The starting design is a nanobody whose three CDR loops rest on a largely helical surface of small ribosomal subunit protein bS20, from candidate-phyla bacteria. Every structure here is a prediction and every effect is judged by computation, with nothing measured in a lab.

Target: MPIKDAGKKDVRQNERRQVRNLRKKRELHDLIQDFDNAIKDEKFAEAEQMLPTIQKKLDKASNSFLKRGRAQRKVSRLNKRLNTAKASA

Starting nanobody: EVQLVESGGGLVQPGGSLRLSCTASGMSGFILKMGWYRQAPGNQRELAATITGAGRTKYADSVKGRFTISRDKNTVYLQMNSLKPEDTAVYYCHLLLMPLGDPGVDYWGQGTQVTVSS

Structure prediction before any mutation:
């Protein structure tokens, strides 16, 4: 039985998963940065429209590389950031 | 740790001018708003002037046309012209910061005394 073939497949699968997760982390980071940039520019309607997409990506991340508690806290913090900024404008 | 360093207060005659400055340091995230609030003896602290990160300004009615707020990066300036005795107060720098990953946080300076006396 080719033990090398089984071990080689496992290494390739782990490498692909790591690449996908890194790409997803970068996407999420960039979208949250865009949200904060919209707040900086006082484009609150645009920032608010981003929240459903960010929440969907955080929910998907909670199934793979991010604990659900951390995902829920991130969403809560983003909502609070928007509300604080709107109240201060 | 966030620090606010204020300067520019003092004693001036009516009709005179002063320029206050306040530099924020030790921050993460971005500045939502900076400004100046003032408190005269026996009064509540009140807004004098604010400026947002996007450059939008607000002034108390009592200072409009005489005070000008401006910002350069992490430093806010208050140019105070045509000063009156009723402008006598302690002036506090205010920072509303949007830290990385957190809701907004307010910071206050120690205050600088402005005295307008004939």
């Amino acid at each position: 039985m080719p033990i090398k073939d089984a071990g080689k497949k496992d290494v390739r699968q782990n490498e692909r998963r790591q690449v996908r997760n890194l790409r997803k982390k970068r996407e999420l980071h960039d979208l949250i940065q865009d949200f904060d940039n919209a707040i900086k520019d006082e484009k609150f309607a645009e920032a608010e429209q981003m929240l459903p997409t960010i929440q969907k990506k955080l929910d998907k991340a909670s199934n793979s590389f991010l604990k659900r508690g951390r995902a829920q806290r991130k969403v809560s913090r983003l909502n609070k950031r928007l509300n604080t900024a709107k109240a201060s404008a | 740790e966030v620090q606010l360093v204020e300067s520019g207060g003092g004693l001036v005659q009516p009709g005179g001018s002063l320029r206050l400055s306040c530099t924020a340091s030790g921050m993460s995230g971005f500045i939502l708003k900076m400004g100046w609030y003032r408190q005269a003896p026996g009064n509540q602290r009140e807004l004098a002037a604010t400026i947002t990160g996007a450059g939008r300004t607000k002034y108390a009615d009592s200072v409009k046309g005489r005070f000008t707020i401006s910002r350069d990066k992490n430093t806010v300036y208050l140019q105070m012209n045509s000063l009156k005795p009723e402008d006598t107060a302690v002036y506090y720098c205010h920072l509303l910061l949007m830290p990385l990953g957190d809701p907004g946080v307010d910071y206050w300076g120690q205050g600088t005394q402005v005295t307008v006396s004939s």

Numbering runs sequentially along each chain, not by an antibody scheme. In the binder's CDR1, Phe30 lies against target Asp36, Ile39 and Lys40, Leu32 meets Ala85, and Lys33 hydrogen-bonds to the Ser88 backbone. In CDR2, Thr52, Ala54 and Arg56 gather around target Glu42. CDR3 follows the target helix bearing Lys80, Arg81 and Thr84.

Each step makes substitutions in the template, the best design so far, and is compared with it. Substituted positions always belong to the binder.

Step 1. What does M98L/P99R/D102Y do in CDR3?

Result: The modelled interaction gets much weaker, and no reliable pose emerges. In the template, Met98 rests on target Arg81 and Thr84, while the backbones of Pro99 and Asp102 hydrogen-bond to Arg81. A new arginine may be repelled there, but the three effects cannot be separated.

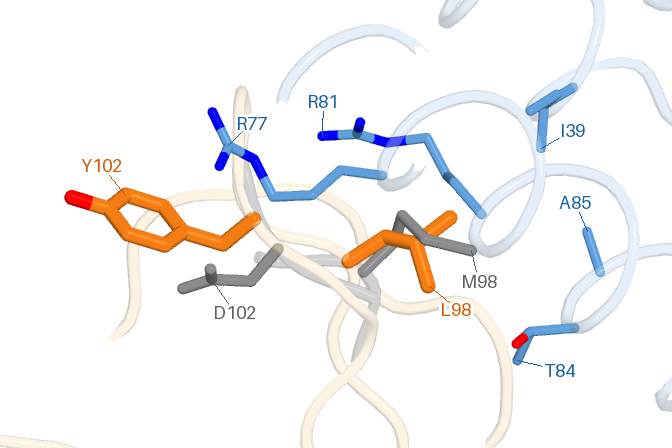
M98L and D102Y near target Arg81 and Thr84, with old side chains gray, new ones orange and target residues blue. Here and below, any dashes link polar atoms that lie close in one sampled model; the description keeps to bonds found in a majority of the models.

Step 2. How does M98F/D102N fare in the same loop?

Result: The pair is computed to be unfavorable. Phe98 adds target Ile39 and Ala85 to methionine's contacts, and Asn102 keeps the backbone bond to Arg81. However, binder Lys33 loses its bond to Ser88, so the rigid ring may be displacing its neighbors.

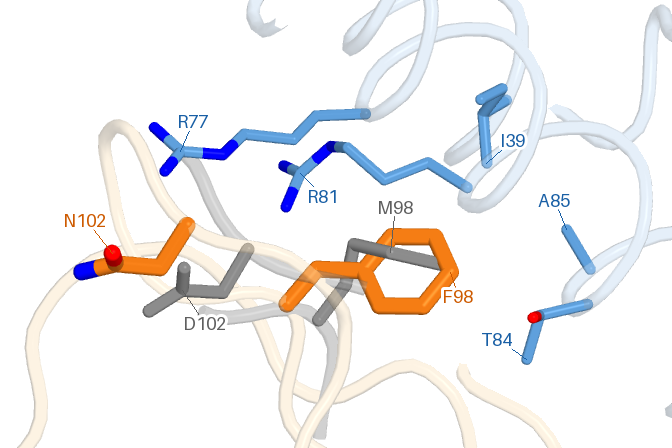
M98F and D102N with target Ile39, Arg81, Thr84 and Ala85.

Step 3. What follows from L96Q/M98N/D102Y, also in CDR3?

Result: The set is computed to be strongly unfavorable, leaving no dependable pose. Leu96 only grazes target Ser88 in the template, whereas Met98 is well seated. Making both polar may remove useful hydrophobic surface, though no single substitution can be blamed.

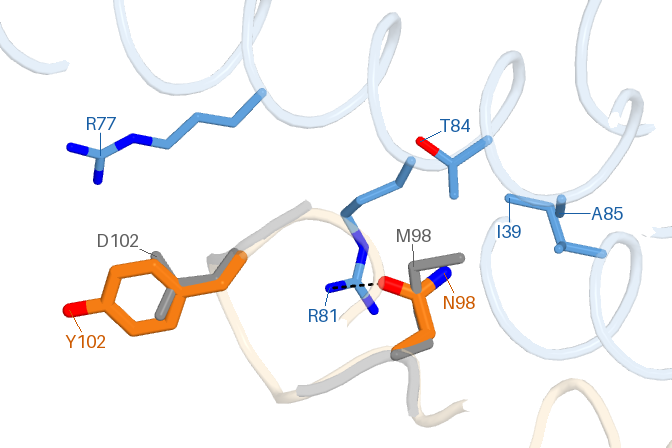
M98N and D102Y with target Arg81, Thr84 and Ala85.

Step 4. What happens when P103G removes a proline ring from CDR3?

Result: The modelled interaction is essentially unchanged, and the template stays. Proline's packing against target Lys80 gives way to a faint touch on Arg81, suggesting that this packing contributes little here.

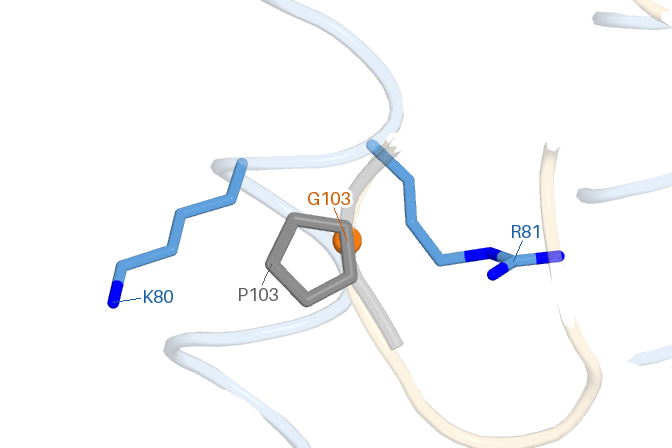
P103G beside target Lys80 and Arg81.

Step 5. What comes of placing an aromatic ring in CDR1 with L32F?

Result: The modelled interaction gets stronger, and this becomes the template. Where leucine meets only target Ala85, phenylalanine also reaches Ile39, Glu42, Phe44, Ser88 and Ala89. The ring appears to fill a largely hydrophobic hollow between two helices. Binder Lys33 gains a hydrogen bond to Ser88, and Met98 now rests on Ala85 too.

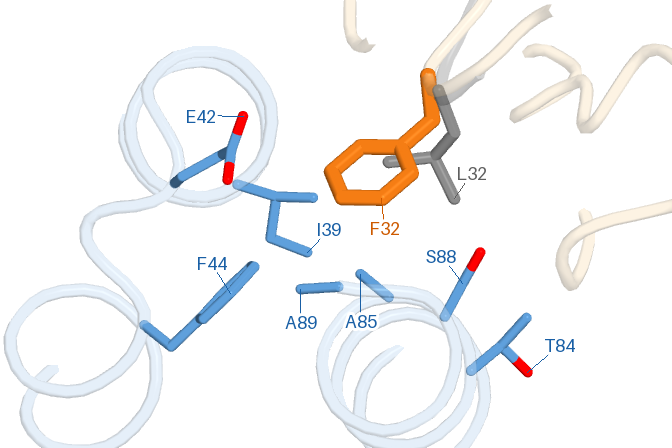
L32F among target Ile39, Glu42, Phe44, Ala85, Ser88 and Ala89.

Step 6. How does CDR3 respond to G101T/P103E?

Result: The pair is computed to be neutral and is not kept. Thr101, like glycine, only brushes the target. Glu103 forms a salt bridge with target Lys80 but gives up proline's packing on Arg77, and the two changes may cancel.

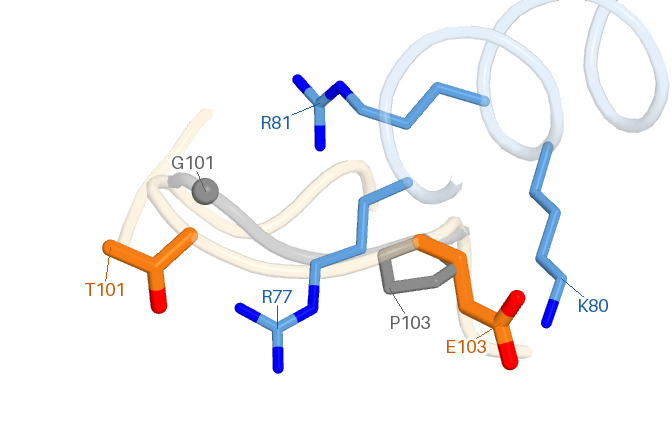
G101T and P103E near target Arg77, Lys80 and Arg81.

Step 7. What is the effect of F30R in CDR1?

Result: The modelled interaction weakens sharply, and the binder has no convincing placement. Phe30 covers target Asp36, Ile39 and Lys40. Arginine could in principle pair with Asp36, but it probably replaces the flat hydrophobic face poorly and brings positive charge near Lys40.

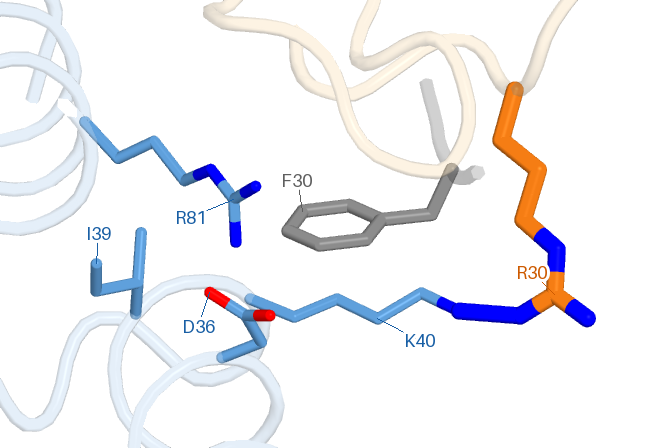
F30R with target Asp36, Ile39 and Lys40.

Step 8. What does F32D/G101Y/D102E do across CDR1 and CDR3?

Result: The combination is computed to be highly unfavorable, with no trustworthy pose. A charged aspartate in Phe32's hollow, close to target Glu42, is a plausible cause. The CDR3 substitutions, beside target Arg77 and Arg81, may also contribute.

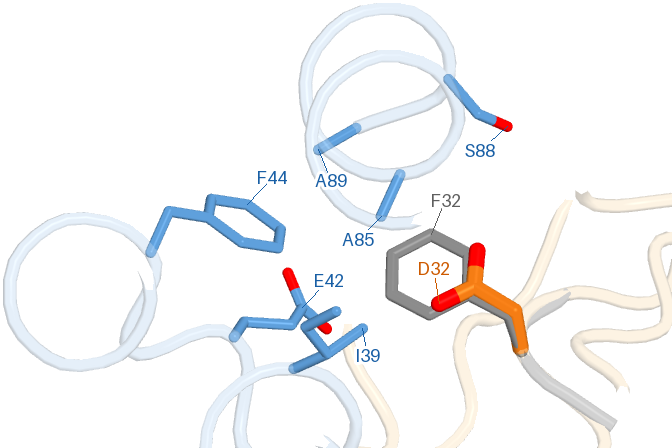
F32D laid onto the template's pose, with target Ile39, Glu42, Phe44 and Ala85.

Step 9. How does T52H/D102Y fare in CDR2 and CDR3?

Result: The pair is computed to be favorable and is carried forward. His52 trades threonine's hydrogen bond to target Glu42 for packing on Ala89, and binder Ala54 also leaves Glu42. Tyr102 retains the backbone bond to Arg81 and adds packing on Arg77, whose long side chain suits an aromatic partner. Either substitution could account for the gain, but D102Y, also present in steps 1 and 3, is evidently acceptable in this setting.

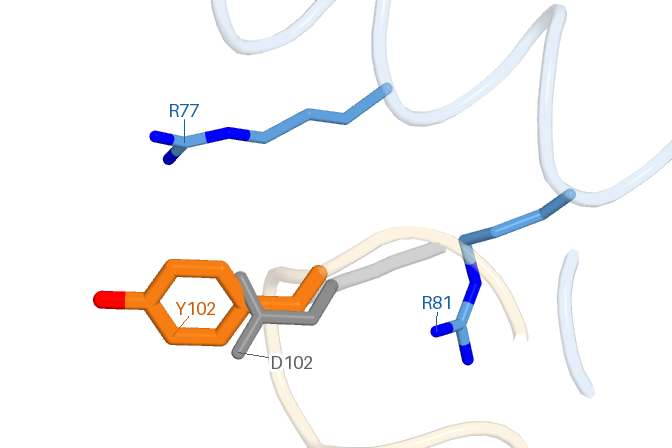
D102Y beside target Arg77 and Arg81.

Step 10. What happens with P103V in CDR3?

Result: The modelled interaction becomes far weaker, and the pose is uncertain. Pro103 lies against target Arg77 and Lys80, as valine conceivably could. Since glycine and glutamate are tolerated in earlier templates, the contacts do not explain this loss.

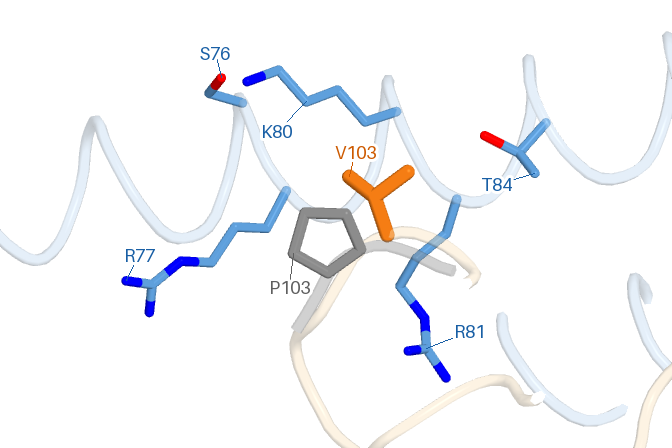
P103V laid onto the template's pose, near target Arg77, Lys80 and Arg81.

Step 11. What follows when R56N removes a charge from CDR2?

Result: The computed interaction holds about level, so Arg56 stays. Its salt bridge with target Glu42 dwindles to a light touch from asparagine, while binder His52 gains a hydrogen bond to Glu42 that may compensate.

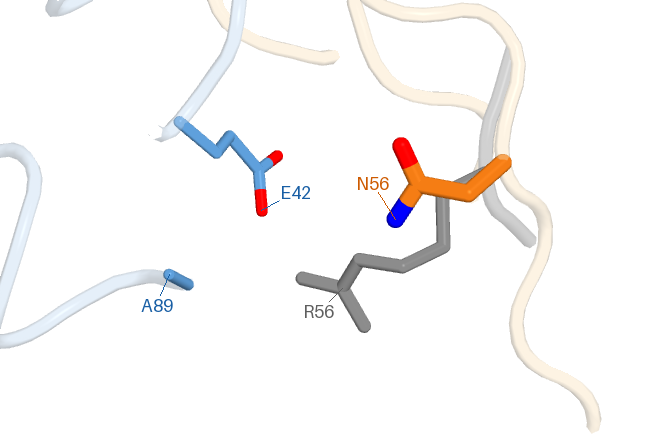
R56N with target Glu42 and Ala89.

Step 12. What comes of F30L/F32W/R56K in CDR1 and CDR2?

Result: Together they are computed to be very unfavorable, and no settled pose is found. Lysine keeps the charge facing target Glu42, so suspicion falls on resizing the two rings that contact Ile39, although neither change is isolated here.

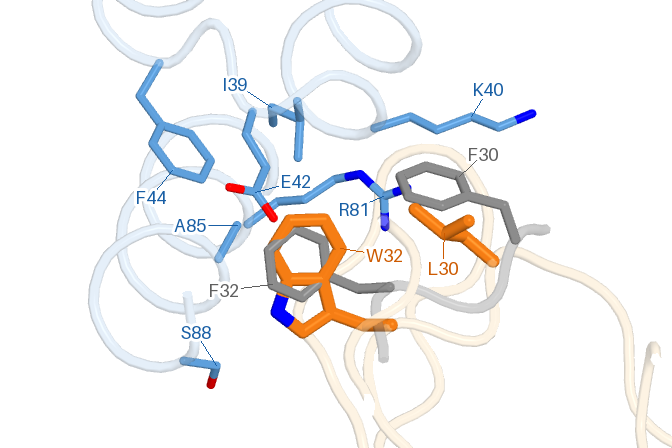
F30L and F32W among target Ile39, Lys40, Phe44 and Ala85.

Step 13. What does F32L, a return to the starting residue, do in CDR1?

Result: The modelled interaction gets much weaker and loses its defined pose. Leucine presumably cannot span the hollow from target Ala85 to Ile39 and Phe44. The starting design does adopt a pose with leucine, so this template seems more dependent on the ring.

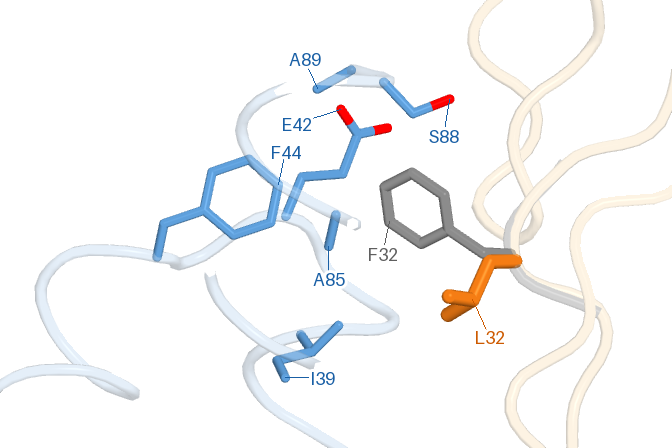
F32L laid onto the template's pose, with target Ile39, Phe44, Ala85 and Ser88.

Step 14. How does F32W/A54N/G104T, touching all three loops, fare?

Result: A large drop in the modelled interaction leaves no credible pose. In the template, Ala54 just skims target Lys40 and Gly104 skims Arg81. The well-packed Phe32 has the most to lose, though all three substitutions add bulk.

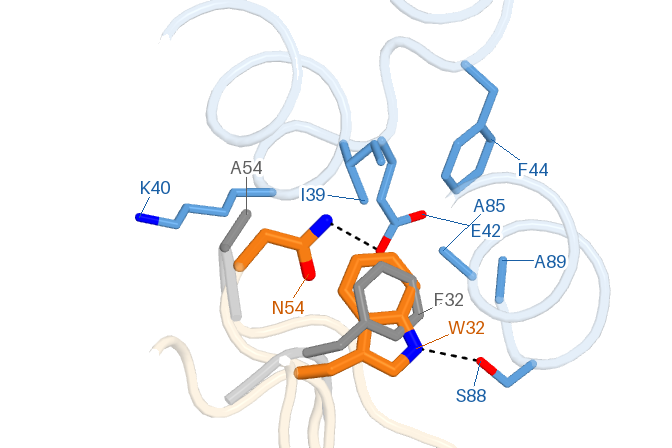
F32W and A54N near target Ile39, Lys40, Glu42 and Phe44.

Step 15. What does F32W do on its own?

Result: It is computed to be strongly unfavorable, again without a reliable pose. Tryptophan's double ring is probably too large or wrongly shaped for the space between target Ile39, Phe44 and Ala85. This substitution alone could account for steps 12 and 14.

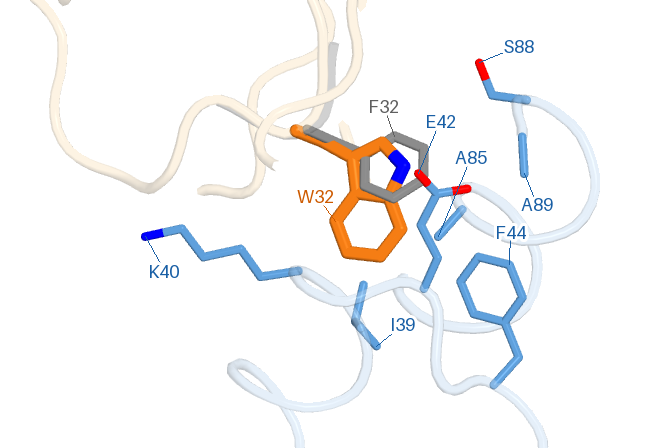
F32W laid onto the template's pose, with target Ile39, Phe44, Ala85 and Ser88.

Step 16. What is the effect of G101D/P103V/D106N in CDR3?

Result: The modelled interaction strengthens, and all three enter the template. Where glycine only brushes target Arg77 and Arg81, Asp101 forms a salt bridge with Lys74. Val103 takes over proline's packing on Arg77 and Lys80, and position 106 has no lasting contact before or after. Given step 10, valine's effect depends on its companions. The new salt bridge may steady the loop, but it is not tested alone.

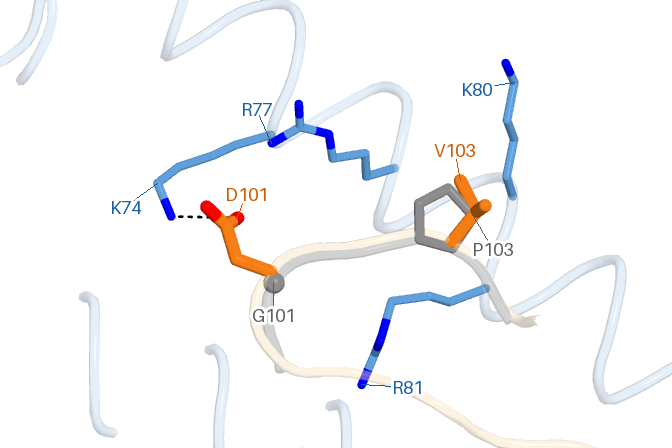
G101D and P103V with target Lys74, Arg77, Lys80 and Arg81.

Step 17. What happens when G104D adds an acid to CDR3?

Result: The modelled interaction gets far weaker. Unlike the lightly touching glycine, Asp104 packs against target Arg81 and Thr84 and forms a salt bridge with Arg81. Binder Met98 gains contact with Thr84 too. Yet Tyr102 loses its backbone bond to Arg81, Val103 leaves Arg77, and Phe32 leaves Glu42. The new charge pair seems to disturb an arrangement worth more than itself.

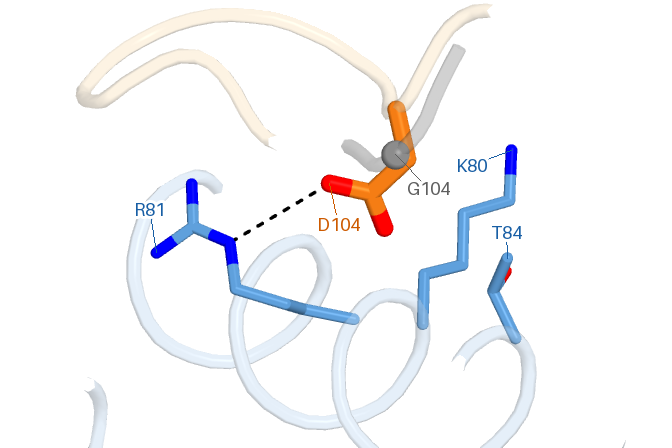
G104D beside target Lys80, Arg81 and Thr84.

The best design overall comes from step 16 and carries L32F/T52H/G101D/D102Y/P103V/D106N. Its interface is confidently predicted, and its modelled interaction is much stronger than that of the start.

Final nanobody: EVQLVESGGGLVQPGGSLRLSCTASGMSGFIFKMGWYRQAPGNQRELAATIHGAGRTKYADSVKGRFTISRDKNTVYLQMNSLKPEDTAVYYCHLLLMPLDYVGVNYWGQGTQVTVSS

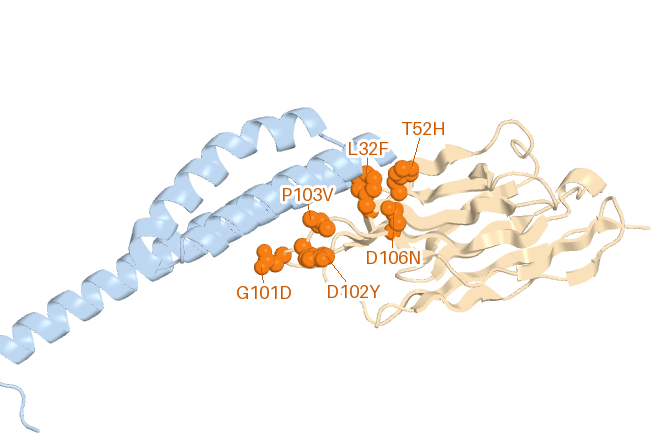
The final complex, with the target pale blue, the binder pale orange and side chains that differ from the start as orange spheres.

The predictions favor two phenylalanines in CDR1. Binder Phe30 covers target Asp36, Ile39 and Lys40, and Phe32 fills the hollow lined by Ile39, Phe44 and Ala85, where both leucine and tryptophan do much worse. Beside them, binder Lys33 bonds to the Ser88 backbone. Target Glu42 appears less demanding, accepting either Arg56's salt bridge or a hydrogen bond from His52.

Along the target's basic helix, the favored CDR3 keeps hydrophobic Leu96 and Met98 against Thr84, Arg81 and Ala85, and offers Arg81 the backbones of Pro99 and Tyr102. It pairs Asp101 with Lys74 and sets Val103 on Arg77 and Lys80, with Tyr102, Asp101 and Val103 supported only in combinations. The predictions argue against charges at binder positions 30 and 32, valine at 103 without its companion substitutions, and aspartate in place of Gly104, whose salt bridge comes at the expense of existing contacts.